The target is a carrier domain-containing protein from Micromonosporaceae.

Target sequence: MSIEVSHVLQVVLDAWERTLGIEGIHRDDNFFELGGDSITAIRMVPLISDATGADLGPMAVFDYPTPQGMAEGVVSLLESE

Starting antibody Fv, numbered sequentially along each chain: VH: QVQLQQSGADLVRPGASVKLSCTASGFTSLEQDIHWVKQRPEQGLEWIGRINLSFGVTKYAPKFQDKATLTADTSSNTAYLQLSSLTSEDTAVYYCGRGVFSISWGQGTTLTVSS VL: DIVMTQSQKLMSTSVGDRVSITCKASQIVFDYLAWYQQKPGQSPKPLIYLASDRDTGVPDRFTGSGSGTDFTLTINNVQSDDLADYFCLQHLTGRLTFGAGTKLELK

Modelled complex:
């Protein structure tokens, strides 16, 4: 069964909202423009990894600073294993 | 309260296989990994692997790649640890665990492999 | 794999003392470090997460400190109920590795 980017995107959005304490985050919003910092970015990665089963490195939010980009990155990782 | 319920103790013979279960409750969209660890008597914990309940993705410690198989039934939120070709070295308590930063462990399942 | 080293296997103490248990990671784990208490026949009980945050219901005489590679669990005013095994756990990549544990006993 293929993994849908839209399903992963919803998980990523949930992690972002939990981390930033805000609602209504859009798939192209930038984590750091929404008030995220380096510490919260690093701490958010385990939430996404645990939610999806993807092995994201601690710098993942710097590589994929939007929910859409992160979701696509997660799907790419899950499909390559 | 307890969020992970593990299957009961098991006594099995060498060479057999066994399947241990762990049922999760109190779900969130985010805490989807179930970890499995082994603890032999008077020894520390060894990580066996984990399975993601949402996507079924697995990862194993190298030591356990040929010993353990992780599966899940998402409709019942149950994770399974299958151990094959059992030997006396597999006698241990097995815990499942859930959580991102603070992992809550189940009550443990004692497995005894004896002739 | 990231190796977690607890250099003290056994520590003897007295009620009311202050005890520090150390844990060293073989590489930087940031603050992806947790501490657990385990008594014989019981599941591990969470104490500290994110290196320094106390889990729910944990008395404030338990404090965690450190970051990066060097971490410490400090127990102030040790109680008889605190006599147990204590181990660290890292979760940087979703792969868990554990310290071998430090047993705390009475002198």
């Amino acid at each position: 069964m293929s993994i849908e980017v839209s399903h992963v995107l919803q998980v990523v959005l949930d992690a972002w909202e939990r981390t930033l304490g805000i609602e209504g985050i859009h798939r192209d919003d930038n984590f750091f423009e929404l008030g995220g910092d380096s510490i919260t970015a690093i701490r958010m990665v385990p939430l996404i990894s645990d939610a999806t089963g993807a092995d994201l490195g601690p710098m993942a939010v710097f590589d994929y600073p939007t929910p859409q980009g992160m979701a696509e990155g997660v799907v790419s990782l899950l499909e390559s294993e | 309260q307890v969020q992970l319920q593990q299957s009961g103790a098991d006594l099995v013979r060498p060479g057999a296989s066994v399947k241990l279960s762990c049922t999760a409750s109190g779900f969130t969209s985010l805490e989807q990994d179930i970890h499995w660890v082994k603890q032999r008597p008077e020894q520390g914990l060894e990580w066996i692997g984990r399975i993601n309940l949402s996507f079924g993705v697995t990862k194993y410690a190298p030591k356990f790649q040929d010993k353990a198989t992780l599966t899940a039934d998402t409709s019942s939120n149950t994770a399974y640890l299958q151990l094959s070709s059992l030997t006396s070295e597999d006698t241990a308590v097995y815990y499942c665990g859930r959580g991102v930063f603070s992992i809550s462990w189940g009550q443990g399942t004692t497995l005894t492999v004896s002739s | 794999d990231i190796v977690m080293t607890q250099s003290q296997k056994l520590m003897s103490t007295s009620v009311g003392d202050r005890v520090s248990i150390t844990c060293k990671a073989s590489q930087i784990v940031f603050d992806y470090l947790a501490w657990y208490q385990q008594k014989p026949g019981q599941s591990p009980k969470p104490l500290i997460y994110l290196a320094s945050d106390r889990d729910t219901g944990v008395p404030d005489r338990f404090t965690g400190s450190g970051s990066g590679t060097d971490f410490t669990l400090t127990i102030n005013n040790v109680q008889s109920d605190d006599l147990a095994d204590y181990f660290c756990l890292q979760h940087l990549t979703g792969r868990l590795t554990f310290g071998a544990g430090t047993k705390l006993e009475l002198k």

The structures here are computed rather than measured, so every effect on binding is a prediction.

## Design 1: heavy-chain F55Q

Is the heavy-chain F55Q variant worse at binding the target than the starting design? Prediction: yes, far worse.

In CDR-H2, Phe55 packs against target Ile3, His7, Val8 and Thr52. Glutamine only grazes this patch, and heavy-chain Asp33 loses its backbone hydrogen bonds to target Asp50. A flexible, polar side chain probably cannot replace a broad ring on this largely nonpolar surface. The starting design remains the working design.

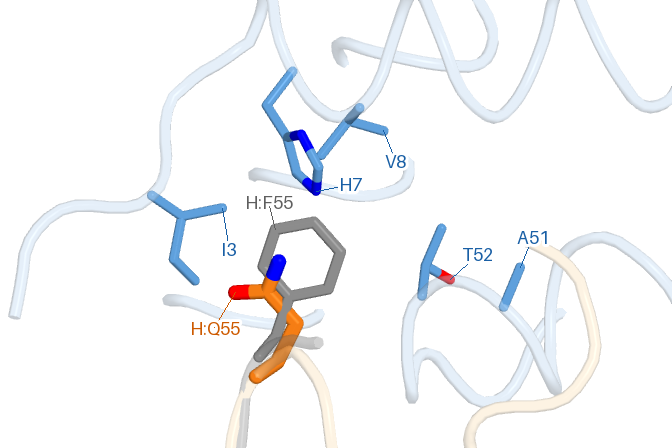
Heavy-chain F55Q near target Ile3, His7, Val8 and Thr52, with the old side chain gray, the new one orange and target residues blue. These views use one predicted model apiece and draw its polar contacts as dashes; the discussion ignores those that don't recur across predictions.

## Design 2: heavy-chain D33Y

Would heavy-chain D33Y make binding weaker than in the working design, or stronger? Prediction: much weaker, most likely.

Asp33 in CDR-H1 sits close to a like charge, target Asp50, but also hydrogen-bonds with it backbone to backbone. Tyrosine removes the repulsion and bonds to the backbone of target Ser49 and Gly53. However, the backbone pairing disappears, as does the one between heavy-chain Leu30 and target Ala51. The bulky ring may disturb the loop's fit, and Asp33 stays.

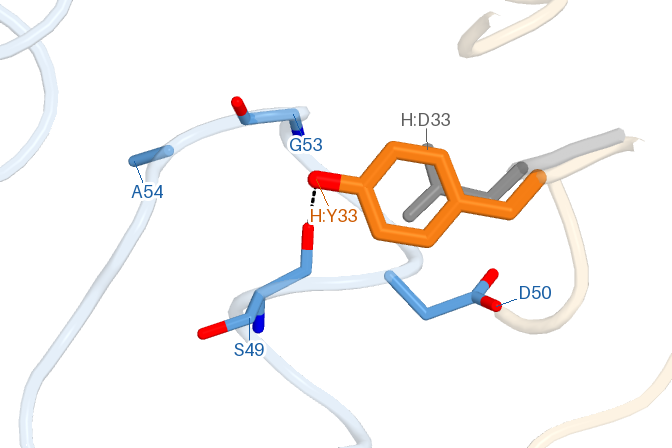
Heavy-chain D33Y beside target Ser49, Asp50 and Gly53.

## Design 3: heavy-chain N52G

Does the heavy-chain N52G variant outperform the working design at binding? Prediction: no, it underperforms.

From CDR-H2, Asn52 hydrogen-bonds to the backbone of target Asp50 and Ala51 and rests against Thr52 and Gly53. Glycine makes no lasting contact, and heavy-chain Leu30 and Asp33 lose their backbone pairing with the target. Asparagine's amide seems well suited to the exposed backbone at this helix end, and it is kept.

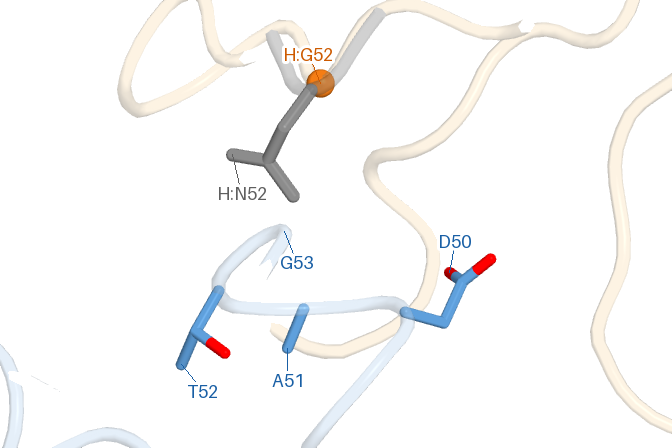
Heavy-chain N52G with target Asp50, Ala51, Thr52 and Gly53.

## Design 4: heavy-chain D33P

Does heavy-chain D33P leave binding worse than in the working design? Prediction: yes, by a wide margin.

Proline still touches target Asp50, but it has no backbone NH to donate, and Asp33's hydrogen bonds vanish. Neighboring heavy-chain Leu30 and Gln32 lose backbone bonds too, despite a new salt bridge from heavy-chain Arg50 to target Asp50. As with tyrosine, backbone fit appears to matter more than relieving the charge repulsion. The mutation is dropped.

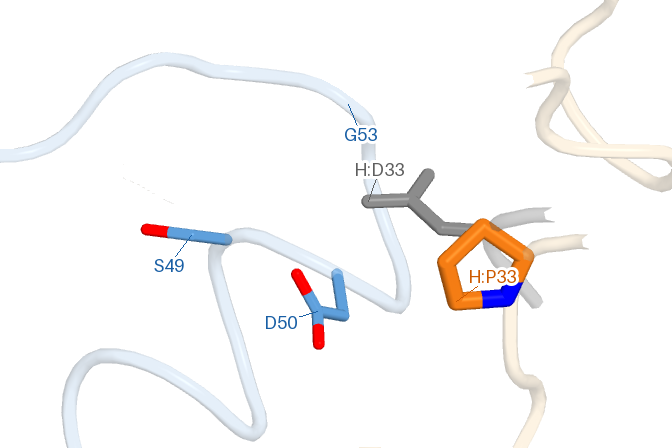
Heavy-chain D33P near target Ser49, Asp50 and Gly53.

## Design 5: heavy-chain V100H

Would the heavy-chain V100H variant bind more weakly than the working design, or more strongly? Prediction: far more weakly, most likely.

Val100 in CDR-H3 lies against target Pro46, Leu47 and Asp50. Histidine adds a hydrogen bond to Asp50 but gives up Pro46, while heavy-chain Gln32 and Asp33 each lose a backbone bond to Asp50. A compact, nonpolar side chain probably fits this helix face better, and valine stays.

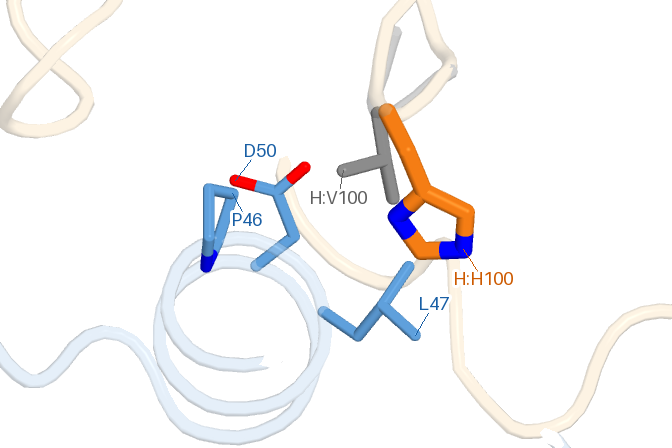
Heavy-chain V100H against target Pro46, Leu47 and Asp50.

## Design 6: heavy-chain S54R

Does heavy-chain S54R outperform the working design at binding? Prediction: yes, it outperforms.

Ser54 in CDR-H2 hardly reaches target Ala51. Arginine packs against target Val11 and hydrogen-bonds to the Ala51 backbone, while heavy-chain Asn52 lets go of that backbone. No salt bridge forms, so the benefit probably comes from reach, with a long side chain supplying both packing and a hydrogen-bond donor. S54R joins the working design.

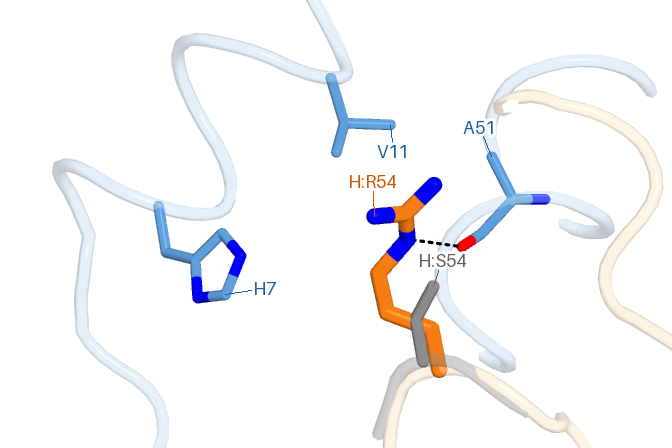
Heavy-chain S54R with target His7, Val11 and Ala51.

## Design 7: heavy-chain R50S

Is the heavy-chain R50S variant a worse binder than the updated working design? Prediction: yes, much worse.

Arg50 in CDR-H2 meets a target loop, packing on Gly53, hydrogen-bonding to its backbone and forming a salt bridge with Asp55. Serine holds no stable contact with the target. It is presumably too short to reach the loop, and it has no charge to complement the aspartate. Arg50 is retained.

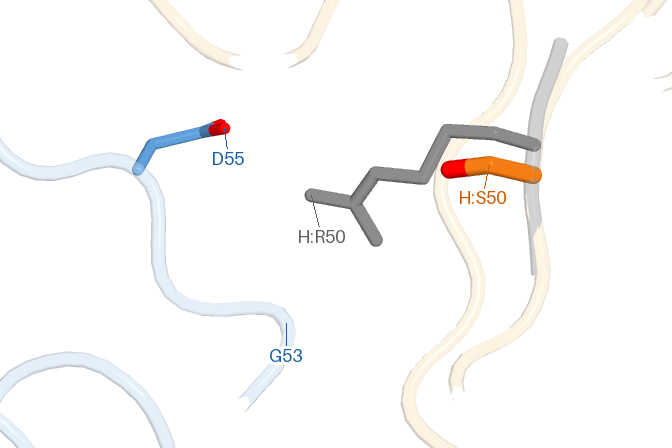
Heavy-chain R50S opposite target Gly53 and Asp55.

## Design 8: light-chain Y32L

Would light-chain Y32L weaken binding relative to the working design, or strengthen it? Prediction: strengthen it, most likely.

Tyr32 in CDR-L1 packs against target Ile42 and Pro46 and hydrogen-bonds to the Ile42 backbone. Leucine loses that bond and sits against Arg43 and Pro46.

Farther away, heavy-chain Leu30 gains contact with target Asp14 and Leu47, and heavy-chain Glu31 forms a salt bridge with target Arg18. Heavy-chain Phe101 leaves target Pro46 and Leu47, and light-chain Phe30 leaves target Pro58. The smaller side chain may let the antibody settle into a better overall position. Y32L is carried forward alongside S54R.

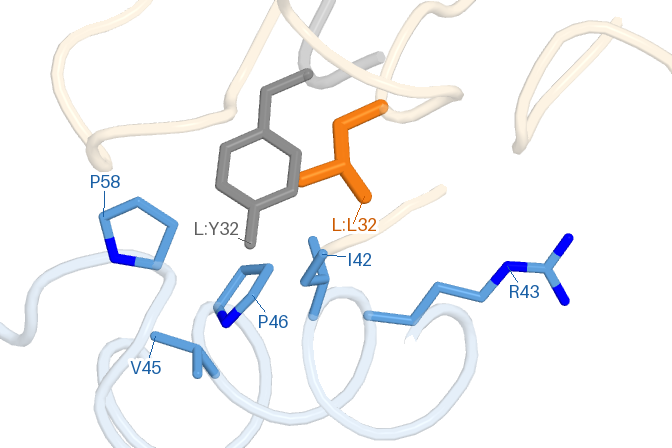
Light-chain Y32L among target Ile42, Arg43, Pro46 and Pro58.

## Design 9: heavy-chain S29L

Does the heavy-chain S29L variant bind better than the working design? Prediction: no, it underperforms badly.

Ser29 in CDR-H1 hydrogen-bonds to target Asp14. With leucine, the complex cannot be modeled with confidence, so the new contacts are unknown. Replacing a small hydroxyl-bearing side chain with a bulky nonpolar one beside a carboxylate is a plausible cause. Serine stays.

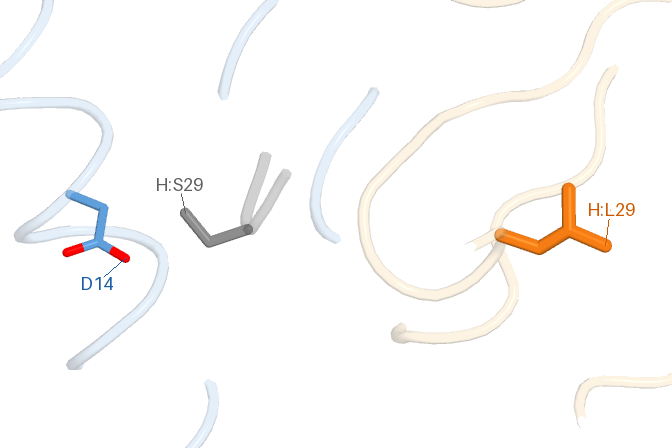
Heavy-chain S29L, laid onto the earlier design's pose, near target Asp14.

## Design 10: light-chain H91Y

Is the light-chain H91Y variant worse at binding than the working design? Prediction: no, it is about equivalent.

At this CDR-L3 position, histidine and tyrosine alike only brush target Pro46. Elsewhere, target Leu47 trades heavy-chain Leu30 for Phe101, and heavy-chain Lys59 loses its salt bridge to target Asp55. Neither ring seems close enough to contribute much, and the working design keeps His91.

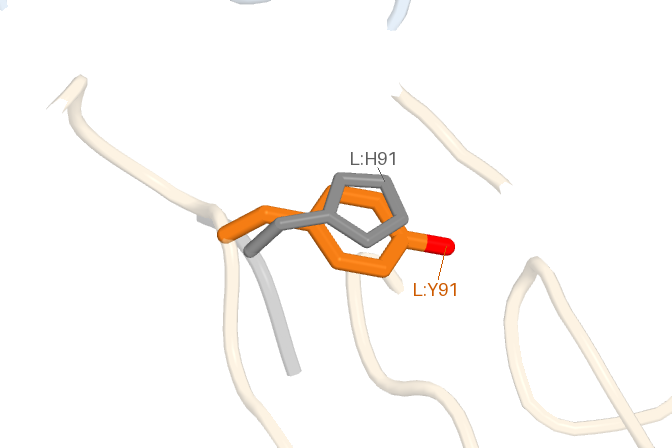
Light-chain H91Y, with no target residue close enough to be drawn.

## Design 11: light-chain F30W

Would the light-chain F30W variant bind more weakly than the working design, or more strongly? Prediction: probably neither; they are roughly equal.

Phe30 in CDR-L1 rests on target Ile42. Tryptophan keeps that contact and extends to Ile39 and Pro58, but heavy-chain Lys59 loses its salt bridge to target Asp55. The changes may cancel, or phenylalanine may already cover the useful part of this nonpolar patch. F30W is not carried forward.

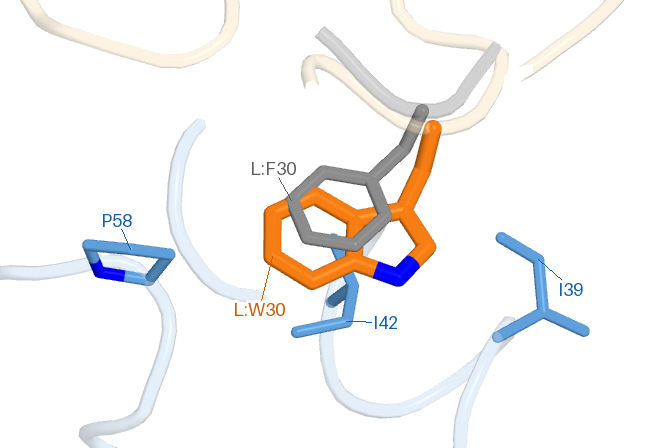
Light-chain F30W against target Ile39, Ile42 and Pro58.

## Design 12: heavy-chain F55S

Does heavy-chain F55S outperform the working design at binding? Prediction: no, it underperforms.

In the working design, Phe55 now touches target Leu78 as well as Ile3, His7, Val8 and Thr52. Serine replaces all of this packing with a hydrogen bond to the Thr52 backbone. That bond apparently cannot make up for uncovering the patch, so phenylalanine remains.

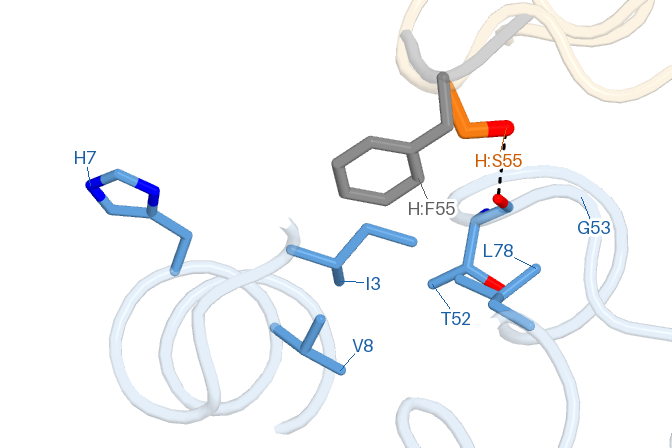
Heavy-chain F55S near target Ile3, His7, Val8, Thr52 and Leu78.

## Design 13: heavy-chain F55L

Is the heavy-chain F55L variant worse at binding than the working design? Prediction: yes, it is worse.

Leucine is hydrophobic, yet of Phe55's target partners it retains only Thr52. Heavy-chain Arg50 and Asn52 gain hydrogen bonds to the target backbone but each lose some packing. Hydrophobicity alone seems insufficient here without the ring's span. The working design is unchanged.

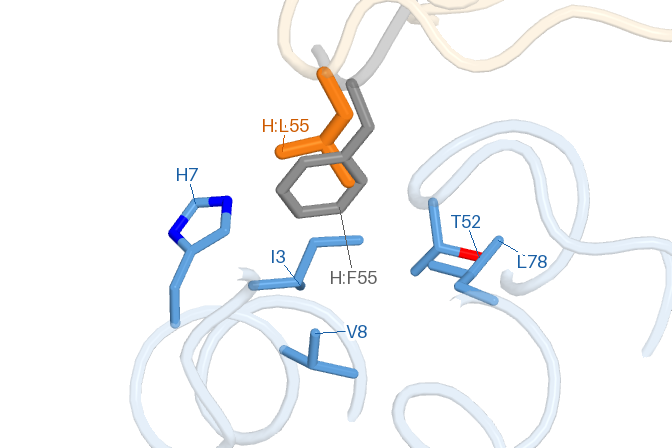
Heavy-chain F55L with target Ile3, His7, Val8, Thr52 and Leu78.

## Design 14: light-chain F30D

Would light-chain F30D make binding weaker than in the working design, or stronger? Prediction: much weaker, most likely.

Where phenylalanine packs on target Ile42, aspartate scarcely makes contact. Across the interface, heavy-chain Leu30 and Glu31 lose the contacts gained with Y32L. Since tryptophan is tolerated, this spot probably needs a large nonpolar side chain, and a short, charged one may also unsettle the whole pose. Phe30 stays.

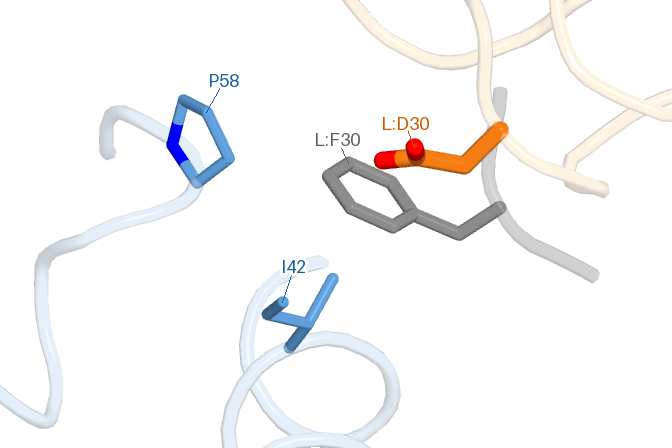
Light-chain F30D near target Ile42 and Pro58.

## Design 15: heavy-chain F55V

Does the heavy-chain F55V variant bind better than the working design? Prediction: no, it underperforms.

Valine gives up Phe55's packing and only skims target Thr52 and Gly53. Heavy-chain Arg50 loses its hold on target Gly53, and heavy-chain Asp33 its backbone pairing with target Asp50. Like glutamine, serine and leucine, valine seems unable to cover the patch, and it is not adopted.

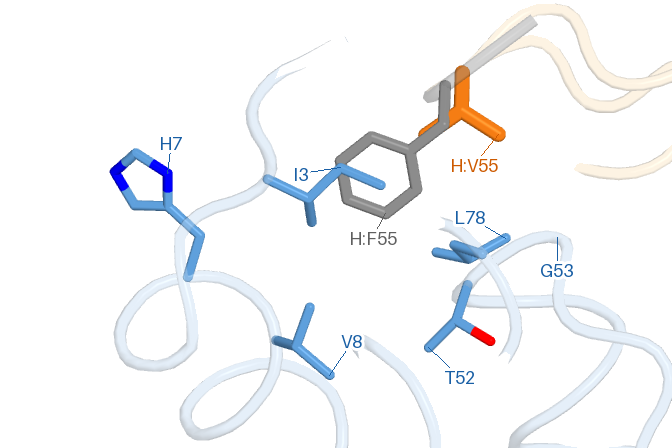
Heavy-chain F55V near target Ile3, His7, Val8, Thr52, Gly53 and Leu78.

## What this target wants from a binder

The best design overall combines heavy-chain S54R and light-chain Y32L. Its interface is modeled with confidence, and it is predicted to bind far better than the starting design.

Final sequence: VH: QVQLQQSGADLVRPGASVKLSCTASGFTSLEQDIHWVKQRPEQGLEWIGRINLRFGVTKYAPKFQDKATLTADTSSNTAYLQLSSLTSEDTAVYYCGRGVFSISWGQGTTLTVSS VL: DIVMTQSQKLMSTSVGDRVSITCKASQIVFDLLAWYQQKPGQSPKPLIYLASDRDTGVPDRFTGSGSGTDFTLTINNVQSDDLADYFCLQHLTGRLTFGAGTKLELK

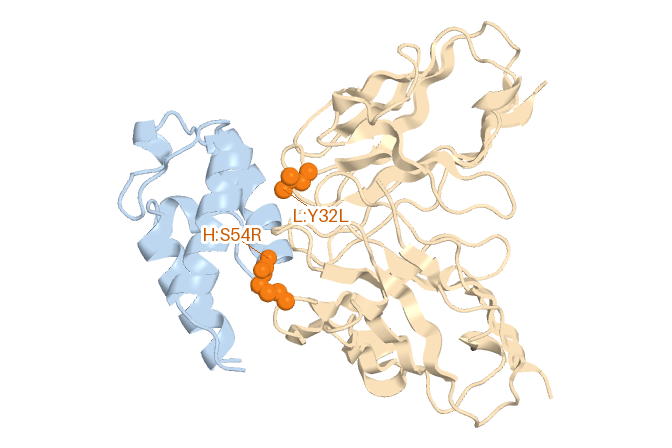
The final complex, with the target pale blue, the binder pale orange and side chains that differ from the start as orange spheres.

The predictions favor a close backbone fit around target Asp50 to Gly53, supplied by heavy-chain Leu30, Gln32, Asp33 and Asn52. Long, hydrogen-bonding arginines suit heavy-chain positions 50 and 54, which reach the backbone of target Gly53 and Ala51, respectively. A small polar serine at heavy-chain 29 suits target Asp14.

On the nonpolar surfaces, they favor phenylalanine at heavy-chain 55 over the patch around target Ile3 and Val8, and either phenylalanine or tryptophan at light-chain 30 against target Ile42. Near target Pro46, they prefer modest aliphatic side chains: valine at heavy-chain 100 and leucine at light-chain 32.

They argue against shrinking heavy-chain Arg50, Asn52 or Phe55, putting a negative charge at light-chain 30, or adding bulk at heavy-chain 29 or 100. They also warn against removing a charge repulsion or adding a hydrogen bond at the expense of the backbone fit around target Asp50.